Reshaping a nanobody against a nucleoid-associated protein

The target was the Wenyingzhuangia nucleoid-associated protein AXE80_03660: MFGDMSKMMSQLQDAKKNVEEAKLRLNDILIESNSGNGLINITITASKQVKKIDVNENLLSDKEALEDYLILALNEAITKADKIQEQEMAIAAKKGMDFGL

The starting binder was this nanobody: EVQLVESGGGLVQAGGSLRLFCAASGFTSRISYDAWLRQAPGKRREWVALITLDGSANYAKSVKDRFTISRDNAKNTVSLQMNSLKPEDTAIYFCAKIQIVNLGLYLSWGQGTQVTVSS

Folding the sequences together gives this model.
């Protein structure tokens, strides 16, 4: 079981396949972020595709606030996507490489 | 790409201890498995110890309770503390890293360090 080099390499190949499949599924995981106490809400996928931006009408007359809150919400969404990508890749790799844990 | 270099091998009497180090250079990911393998003369290479992605350690039955694998992500090093060494532990010891880079999974190996346990 543990210590067999041929088995370990086969498990690695399985883990590589699982990671590639998980990469494709990232397109289906939605992440929400907001800024300005909900004045801007952004939805992206875990693959970092922006799906929706909701801007409260109160910001339309304040260009600098709008730009600042957009940056904050986008960066938060991207940070969340990075974390989810790491988690999903690790789960996928672990499925292929069960070293008796 | 990552480069792995082992150190700390040598000659030791049975019952003694050694600590091996594996230094990683180049690009490293925080999402990695790190392992020690060994190859005794005339035998196939085998896994000895493994740290999983979540930091859990696992050991081959023959070294359990004698060997301890440790990982220091800040220094990009992995170590193997080997206690109560036996002549059958004589081997070339290799470190390996399996890491996730750019949403892909990659395996890298070191060149090995010799451990010789005399009776």
């Amino acid at each position: 079981m543990f210590g067999d080099m041929s088995k370990m390499m086969s498990q690695l190949q399985d883990a590589k396949k699982n990671v590639e499949e998980a990469k494709l599924r990232l397109n289906d995981i939605l992440i929400e972020s907001n800024s300005g106490n909900g004045l801007i809400n952004i939805t992206i996928t875990a693959s970092k595709q922006v799906k929706k931006i909701d801007v409260n009408e109160n910001l339309l007359s304040d260009k600098e606030a709008l730009e600042d809150y957009l940056i904050l919400a986008l960066n938060e969404a991207i940070t969340k996507a990075d974390k989810i990508q790491e988690q999903e890749m690790a789960i996928a790799a672990k499925k292929g490489m069960d070293f008796g844990l | 790409e990552v480069q792995l270099v082992e150190s700390g091998g040598g000659l030791v009497q049975a019952g003694g201890s050694l600590r091996l180090f594996c230094a990683a250079s180049g690009f490293t990911s925080r999402i990695s498995y790190d392992a020690w393998l060994r190859q005794a003369p005339g035998k196939r290479r085998e896994w000895v110890a493994l740290i999983t992605l979540d930091g859990s350690a696992n050991y081959a039955k023959s070294v359990k309770d004698r060997f301890t694998i440790s990982r220091d992500n800040a220094k990009n090093t992995v170590s193997l503390q080997m206690n109560s060494l036996k002549p059958e532990d004589t081997a070339i010891y290799f470190c390996a890293k399996i890491q996730i880079v750019n949403l892909g999974l990659y395996l890298s190996w070191g060149q090995g360090t010799q451990v010789t346990v005399s009776s």

The site was mostly helical and rich in methionine. The nanobody's framework covered target F2, M5 and M8, while its CDR3 loop lay against target L12, K23, M89 and M97. CDR1 and CDR2 reached the target stretch from E86 to L101. Numbering runs sequentially along each chain and follows no antibody scheme. Structures and outcomes were computed rather than measured, with a model scoring each interface.

The first step swapped G to R at binder position 104, where glycine had grazed target V19. Predicted binding was essentially unchanged, and the swap was dropped. The arginine sat near the like charge of target K23, while binder R30 gained a salt bridge to target E86. These and other shifts may have offset each other.

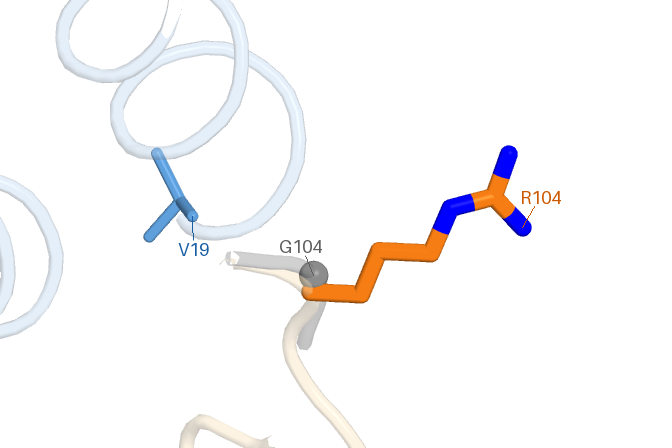
G to R at position 104 beside target V19, with the old side chain gray, the new one orange and the target blue. The close-ups each come from a single predicted structure, whose polar contacts are dashed; a bond that most other predictions lack is treated as absent in the text.

Next came Y to H at position 33, N to E at 58 and L to I at 103. On the target, the tyrosine had touched M97 and F99, the asparagine L101, and the leucine K23, Q85 and M89. The variant was inferior by the score. It could not be placed reliably, so no contacts explain the loss.

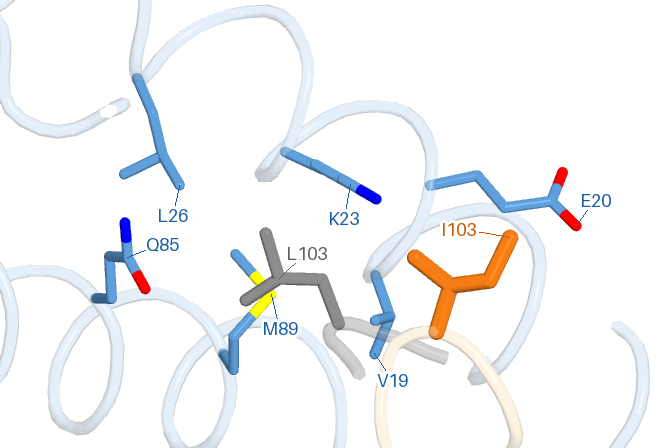
L to I at position 103, with target K23, L26, Q85 and M89.

The third step combined I to G at position 31, Y to F at 59 and I to F at 98. Binder I31 had rested on target E86, binder Y59 had brushed target F2, and binder I98 had met target L12 and M97. Predicted binding was reduced, and the pose was uncertain. Removing a side chain at 31 or crowding position 98 could have been responsible.

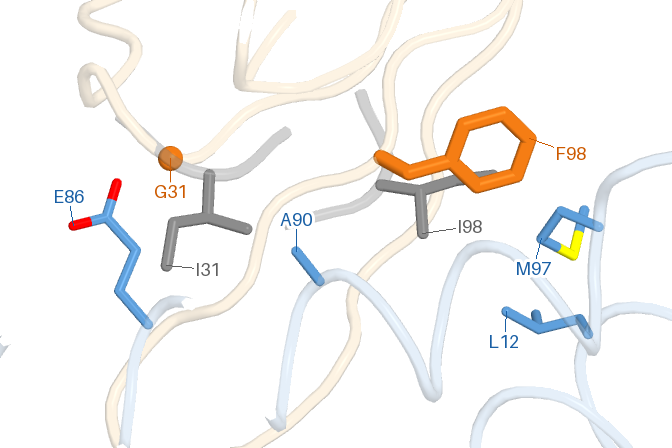
I to F at position 98 and I to G at 31, with target L12, E86, A90 and M97.

Still on the starting design, CDR1 took Y to W at position 33, where tyrosine lay against target M97 and F99. Predicted binding improved greatly, making this the best design so far. Tryptophan kept target M97 and traded F99 for A93 and K94. Its broader ring probably covered more of that helix, where even lysine offers a nonpolar stalk to lean on.

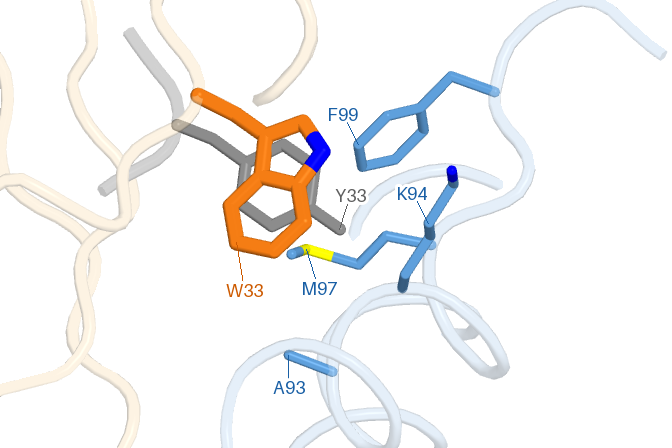
Y to W at position 33, with target A93, K94, M97 and F99.

With W33 carried forward, the next swap was S to T at position 56, a CDR2 residue with no lasting target contact. The score hardly moved, and serine stayed. Threonine only skimmed target L101, apparently too lightly to matter.

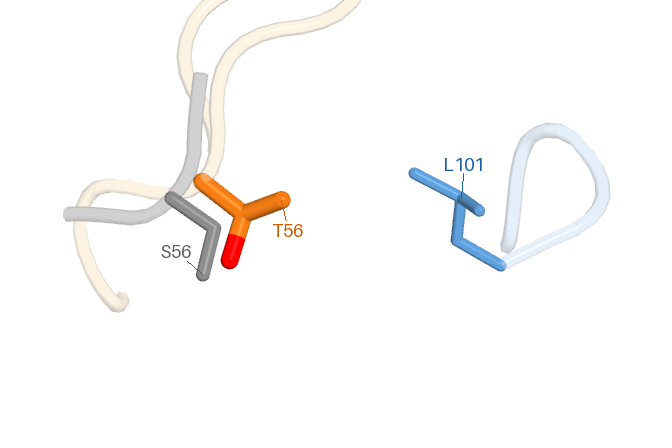
S to T at position 56, with target L101.

CDR3 then received I to L at position 100, L to E at 103 and G to N at 104. The isoleucine had touched target M89, the leucine target K23, L26, Q85 and M89, and the glycine, faintly, target V19. Predicted binding was sharply reduced, with no dependable pose. A charge in the leucine's largely nonpolar niche is a plausible cause, though it was not tested alone.

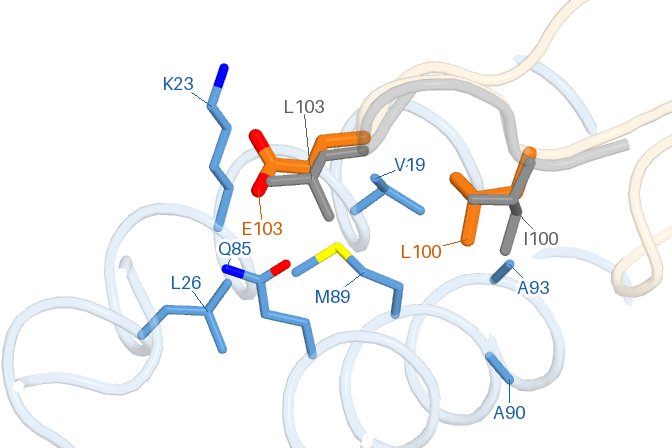
L to E at position 103 and I to L at 100, with target K23, L26, Q85 and M89.

The seventh step made I to F at position 98, I to K at 100 and L to H at 103. Between them, the old side chains had covered target L12, M97, M89 and the patch around L26. This design was far inferior by the score and had no trustworthy placement. Bulkier or more polar groups may have fitted poorly against that greasy surface.

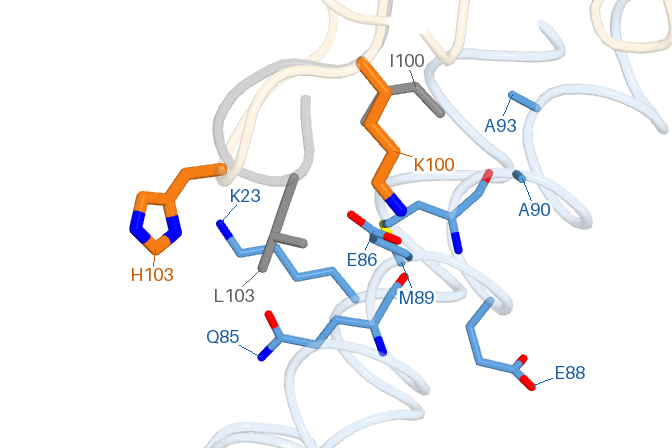
L to H at position 103 and I to K at 100, laid onto the earlier design's pose near target K23, Q85 and M89.

Another step brought W to Y at position 33, L to P at 53 and N to G at 102. The tryptophan had covered target A93, K94 and M97, the leucine had grazed target A90, and the asparagine had no steady partner. Predicted binding was reduced. Tyrosine held only target M97, proline made no stable contact, and glycine just reached target M89. The loss fitted the earlier preference for tryptophan, although the other swaps may have contributed.

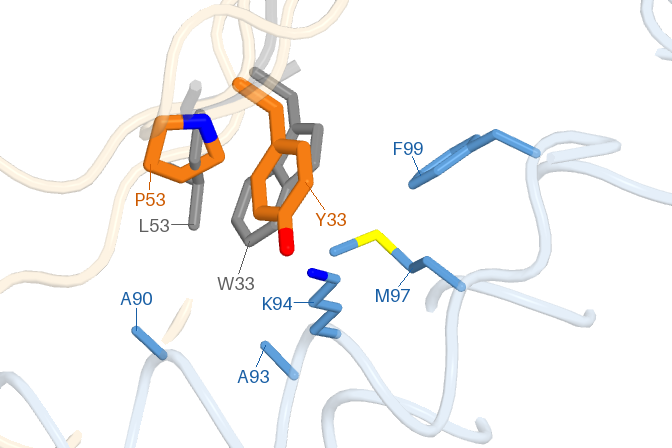
W to Y at position 33 and L to P at 53, with target A90, A93, K94 and M97.

A lone swap followed, I to Y at position 100, where isoleucine pressed against target M89. The result was far inferior by the score. No reliable pose emerged, but the size of the drop suggests little room for a large ring with a polar tip.

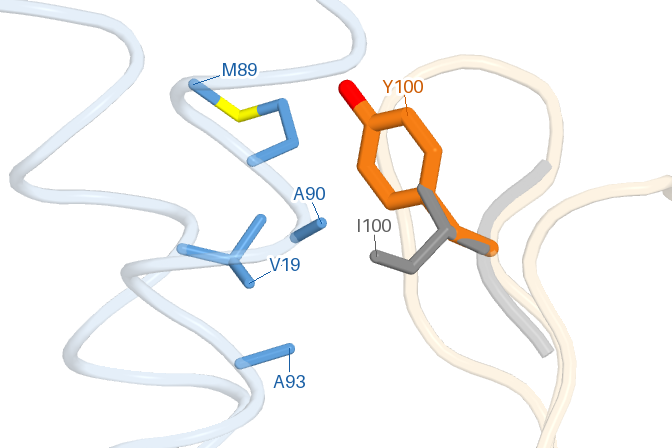
I to Y at position 100, with target V19, M89, A90 and A93.

In CDR1, R to K at position 30 replaced an arginine in light contact with target E86. Predicted binding stayed level, and arginine was retained. Lysine made the same glancing contact, as might be expected of another long, positive side chain.

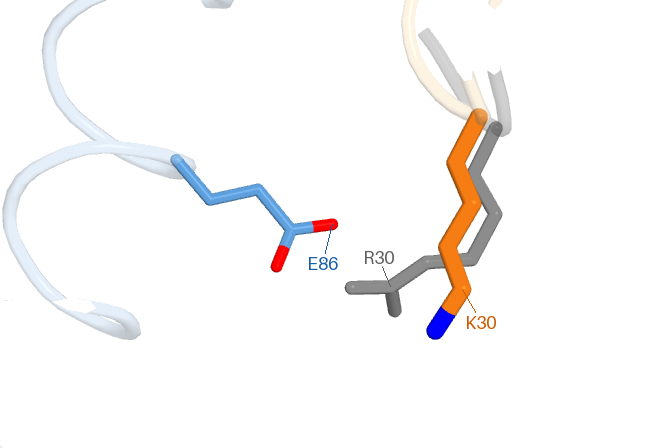
R to K at position 30, with target E86.

The eleventh step joined N to K at position 58, I to V at 100 and G to E at 104. The asparagine had brushed target F99, the isoleucine had rested on target M89, and the glycine had skimmed target V19. Predicted binding improved, and all three swaps entered the best design so far. Lysine settled against target L101, valine kept target M89, and glutamate lightly touched target V19 and K23. Binder I31 also gained target M89, while binder L105 shifted from target L12 to V19. The smaller valine may have allowed closer seating, and glutamate may have suited the positive target K23, but no swap can be credited separately.

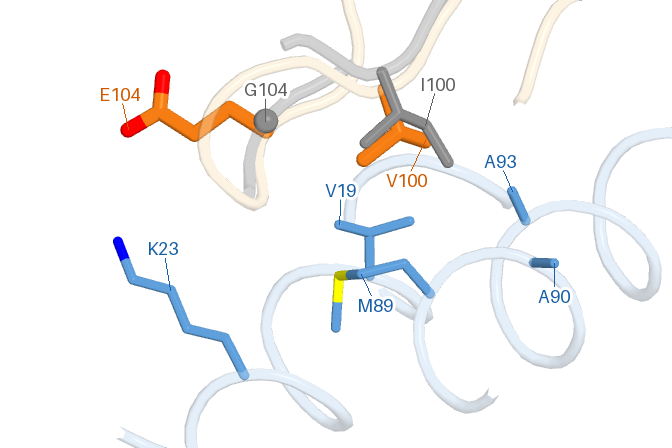
I to V at position 100 and G to E at 104, with target V19, K23 and M89.

On that background, CDR2 took T to S at position 52, L to Y at 53 and D to E at 54. The threonine had no regular partner, the leucine had grazed target A90, and the aspartate had formed a salt bridge with target K94. Predicted binding was about the same, so the swaps were set aside. None of the new residues held a steady contact, suggesting that the salt bridge was dispensable here.

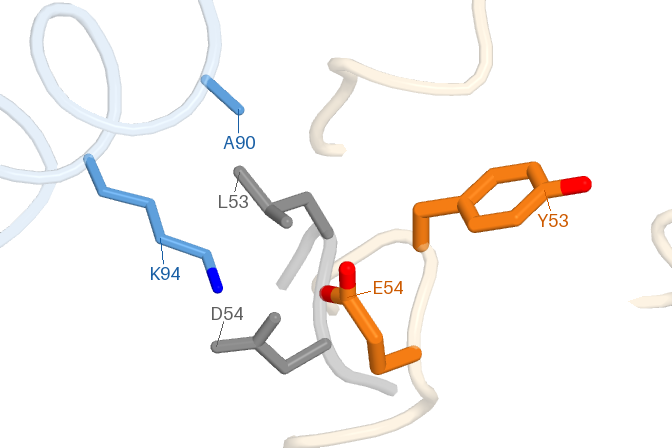
L to Y at position 53 and D to E at 54, with target A90 and K94.

Then L to Y at position 53 was tried alone, again replacing the leucine beside target A90. It proved inferior by the score. Tyrosine leaned more firmly on A90, but binder I31 lost target M89. The ring may have disturbed nearby packing when it engaged the helix, which it had not done in the previous step.

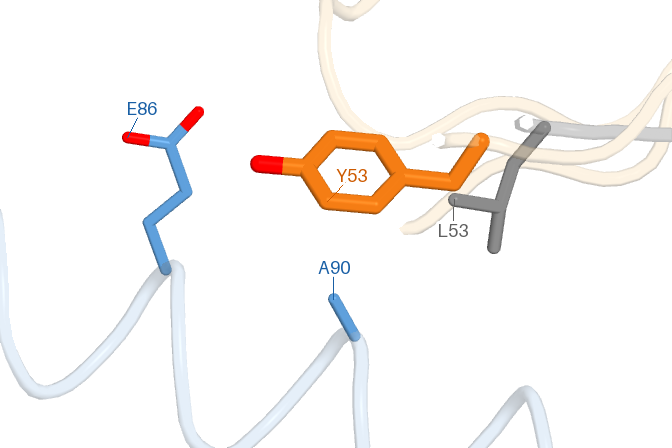
L to Y at position 53, with target E86 and A90.

Back in CDR3 came I to D at position 98, L to F at 103 and L to M at 107. On the target, the isoleucine had touched L12 and M97, the first leucine K23, L26, Q85 and M89, and the second M9 and L12. Predicted binding was greatly reduced. Phenylalanine kept its predecessor's partners and methionine met target M8 and L12, but aspartate merely brushed target A93. Binder W33 also lost target A93 and K94. The likeliest culprit was the aspartate, since a charge is costly to bury among nonpolar groups, though it was not isolated.

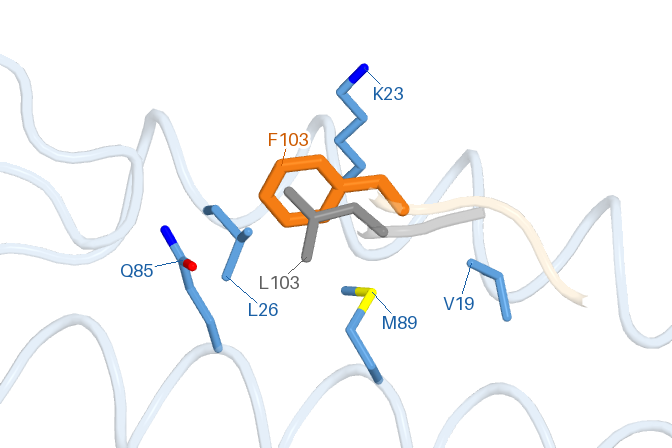
L to F at position 103, with target K23, L26, Q85 and M89.

The swap D to E at position 54, now by itself, lengthened the acid paired with target K94. This left predicted binding effectively unchanged, and aspartate stayed. Glutamate preserved the salt bridge and also lay along the lysine, so either acid seemed to serve.

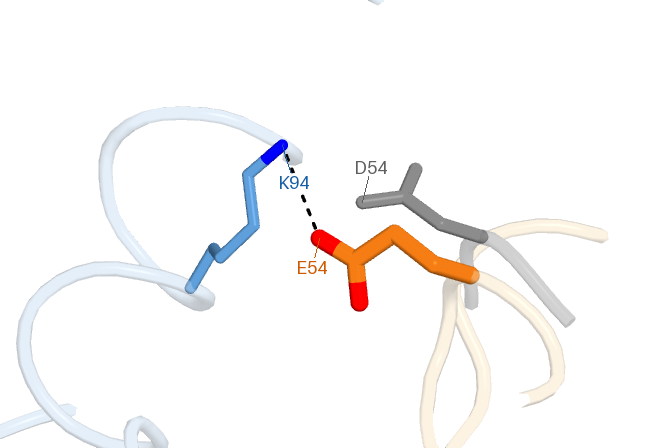
D to E at position 54, with target K94.

The sixteenth step made I to W at position 31, W to V at 33 and L to W at 107. The isoleucine had touched target E86, M89 and A90, the tryptophan target A93, K94 and M97, and the leucine target M9 and L12. Predicted binding was reduced. Binder W31 missed target M89 and binder V33 kept only target M97, while binder W107 added target K16. Extra bulk elsewhere apparently did not make up for the coverage lost at position 33.

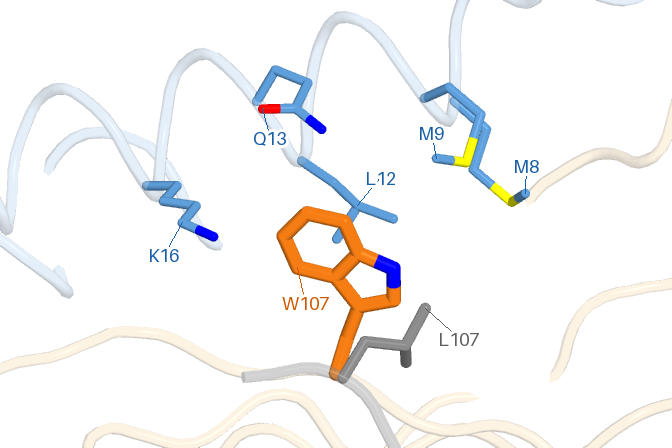
L to W at position 107, with target M9, L12 and K16.

The best design overall came from the eleventh step, carrying Y to W at position 33, N to K at 58, I to V at 100 and G to E at 104. It was far superior to the start by the score, although its interface was modelled with only moderate confidence.

Its sequence was: EVQLVESGGGLVQAGGSLRLFCAASGFTSRISWDAWLRQAPGKRREWVALITLDGSAKYAKSVKDRFTISRDNAKNTVSLQMNSLKPEDTAIYFCAKIQVVNLELYLSWGQGTQVTVSS

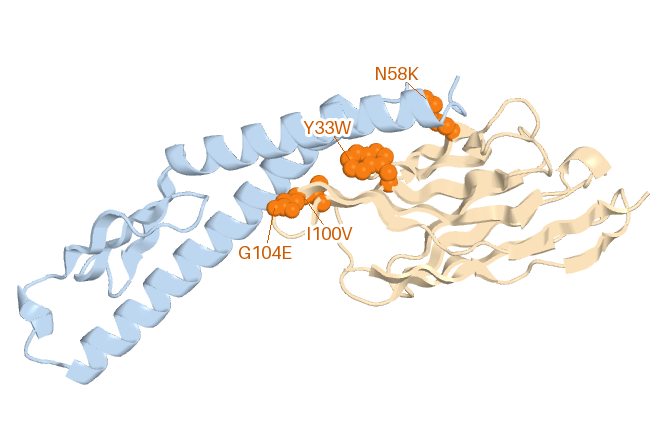
The whole final complex, with the target pale blue, the binder pale orange and the side chains that differ from the start as orange spheres.

Against this target, the predictions favor a mostly nonpolar binding face. The clearest preference is for tryptophan at binder position 33, spread across target A93, K94 and M97. In CDR3 they favor aliphatic side chains: isoleucine at 98 against target L12 and M97, valine or isoleucine at 100 against target M89, and leucine at 103 between target L26 and M89. The binder's framework W47 and W109, never varied, cover the target's N-terminal end. Lysine at binder position 58 and glutamate at 104 are supported only together with valine at 100, while conservative swaps at 30, 54 and 56 make little difference. The predictions argue against tyrosine at 100 or on its own at 53 and, on the evidence of combined swaps, against very small side chains at 33 and charges at 98, 100 or 103.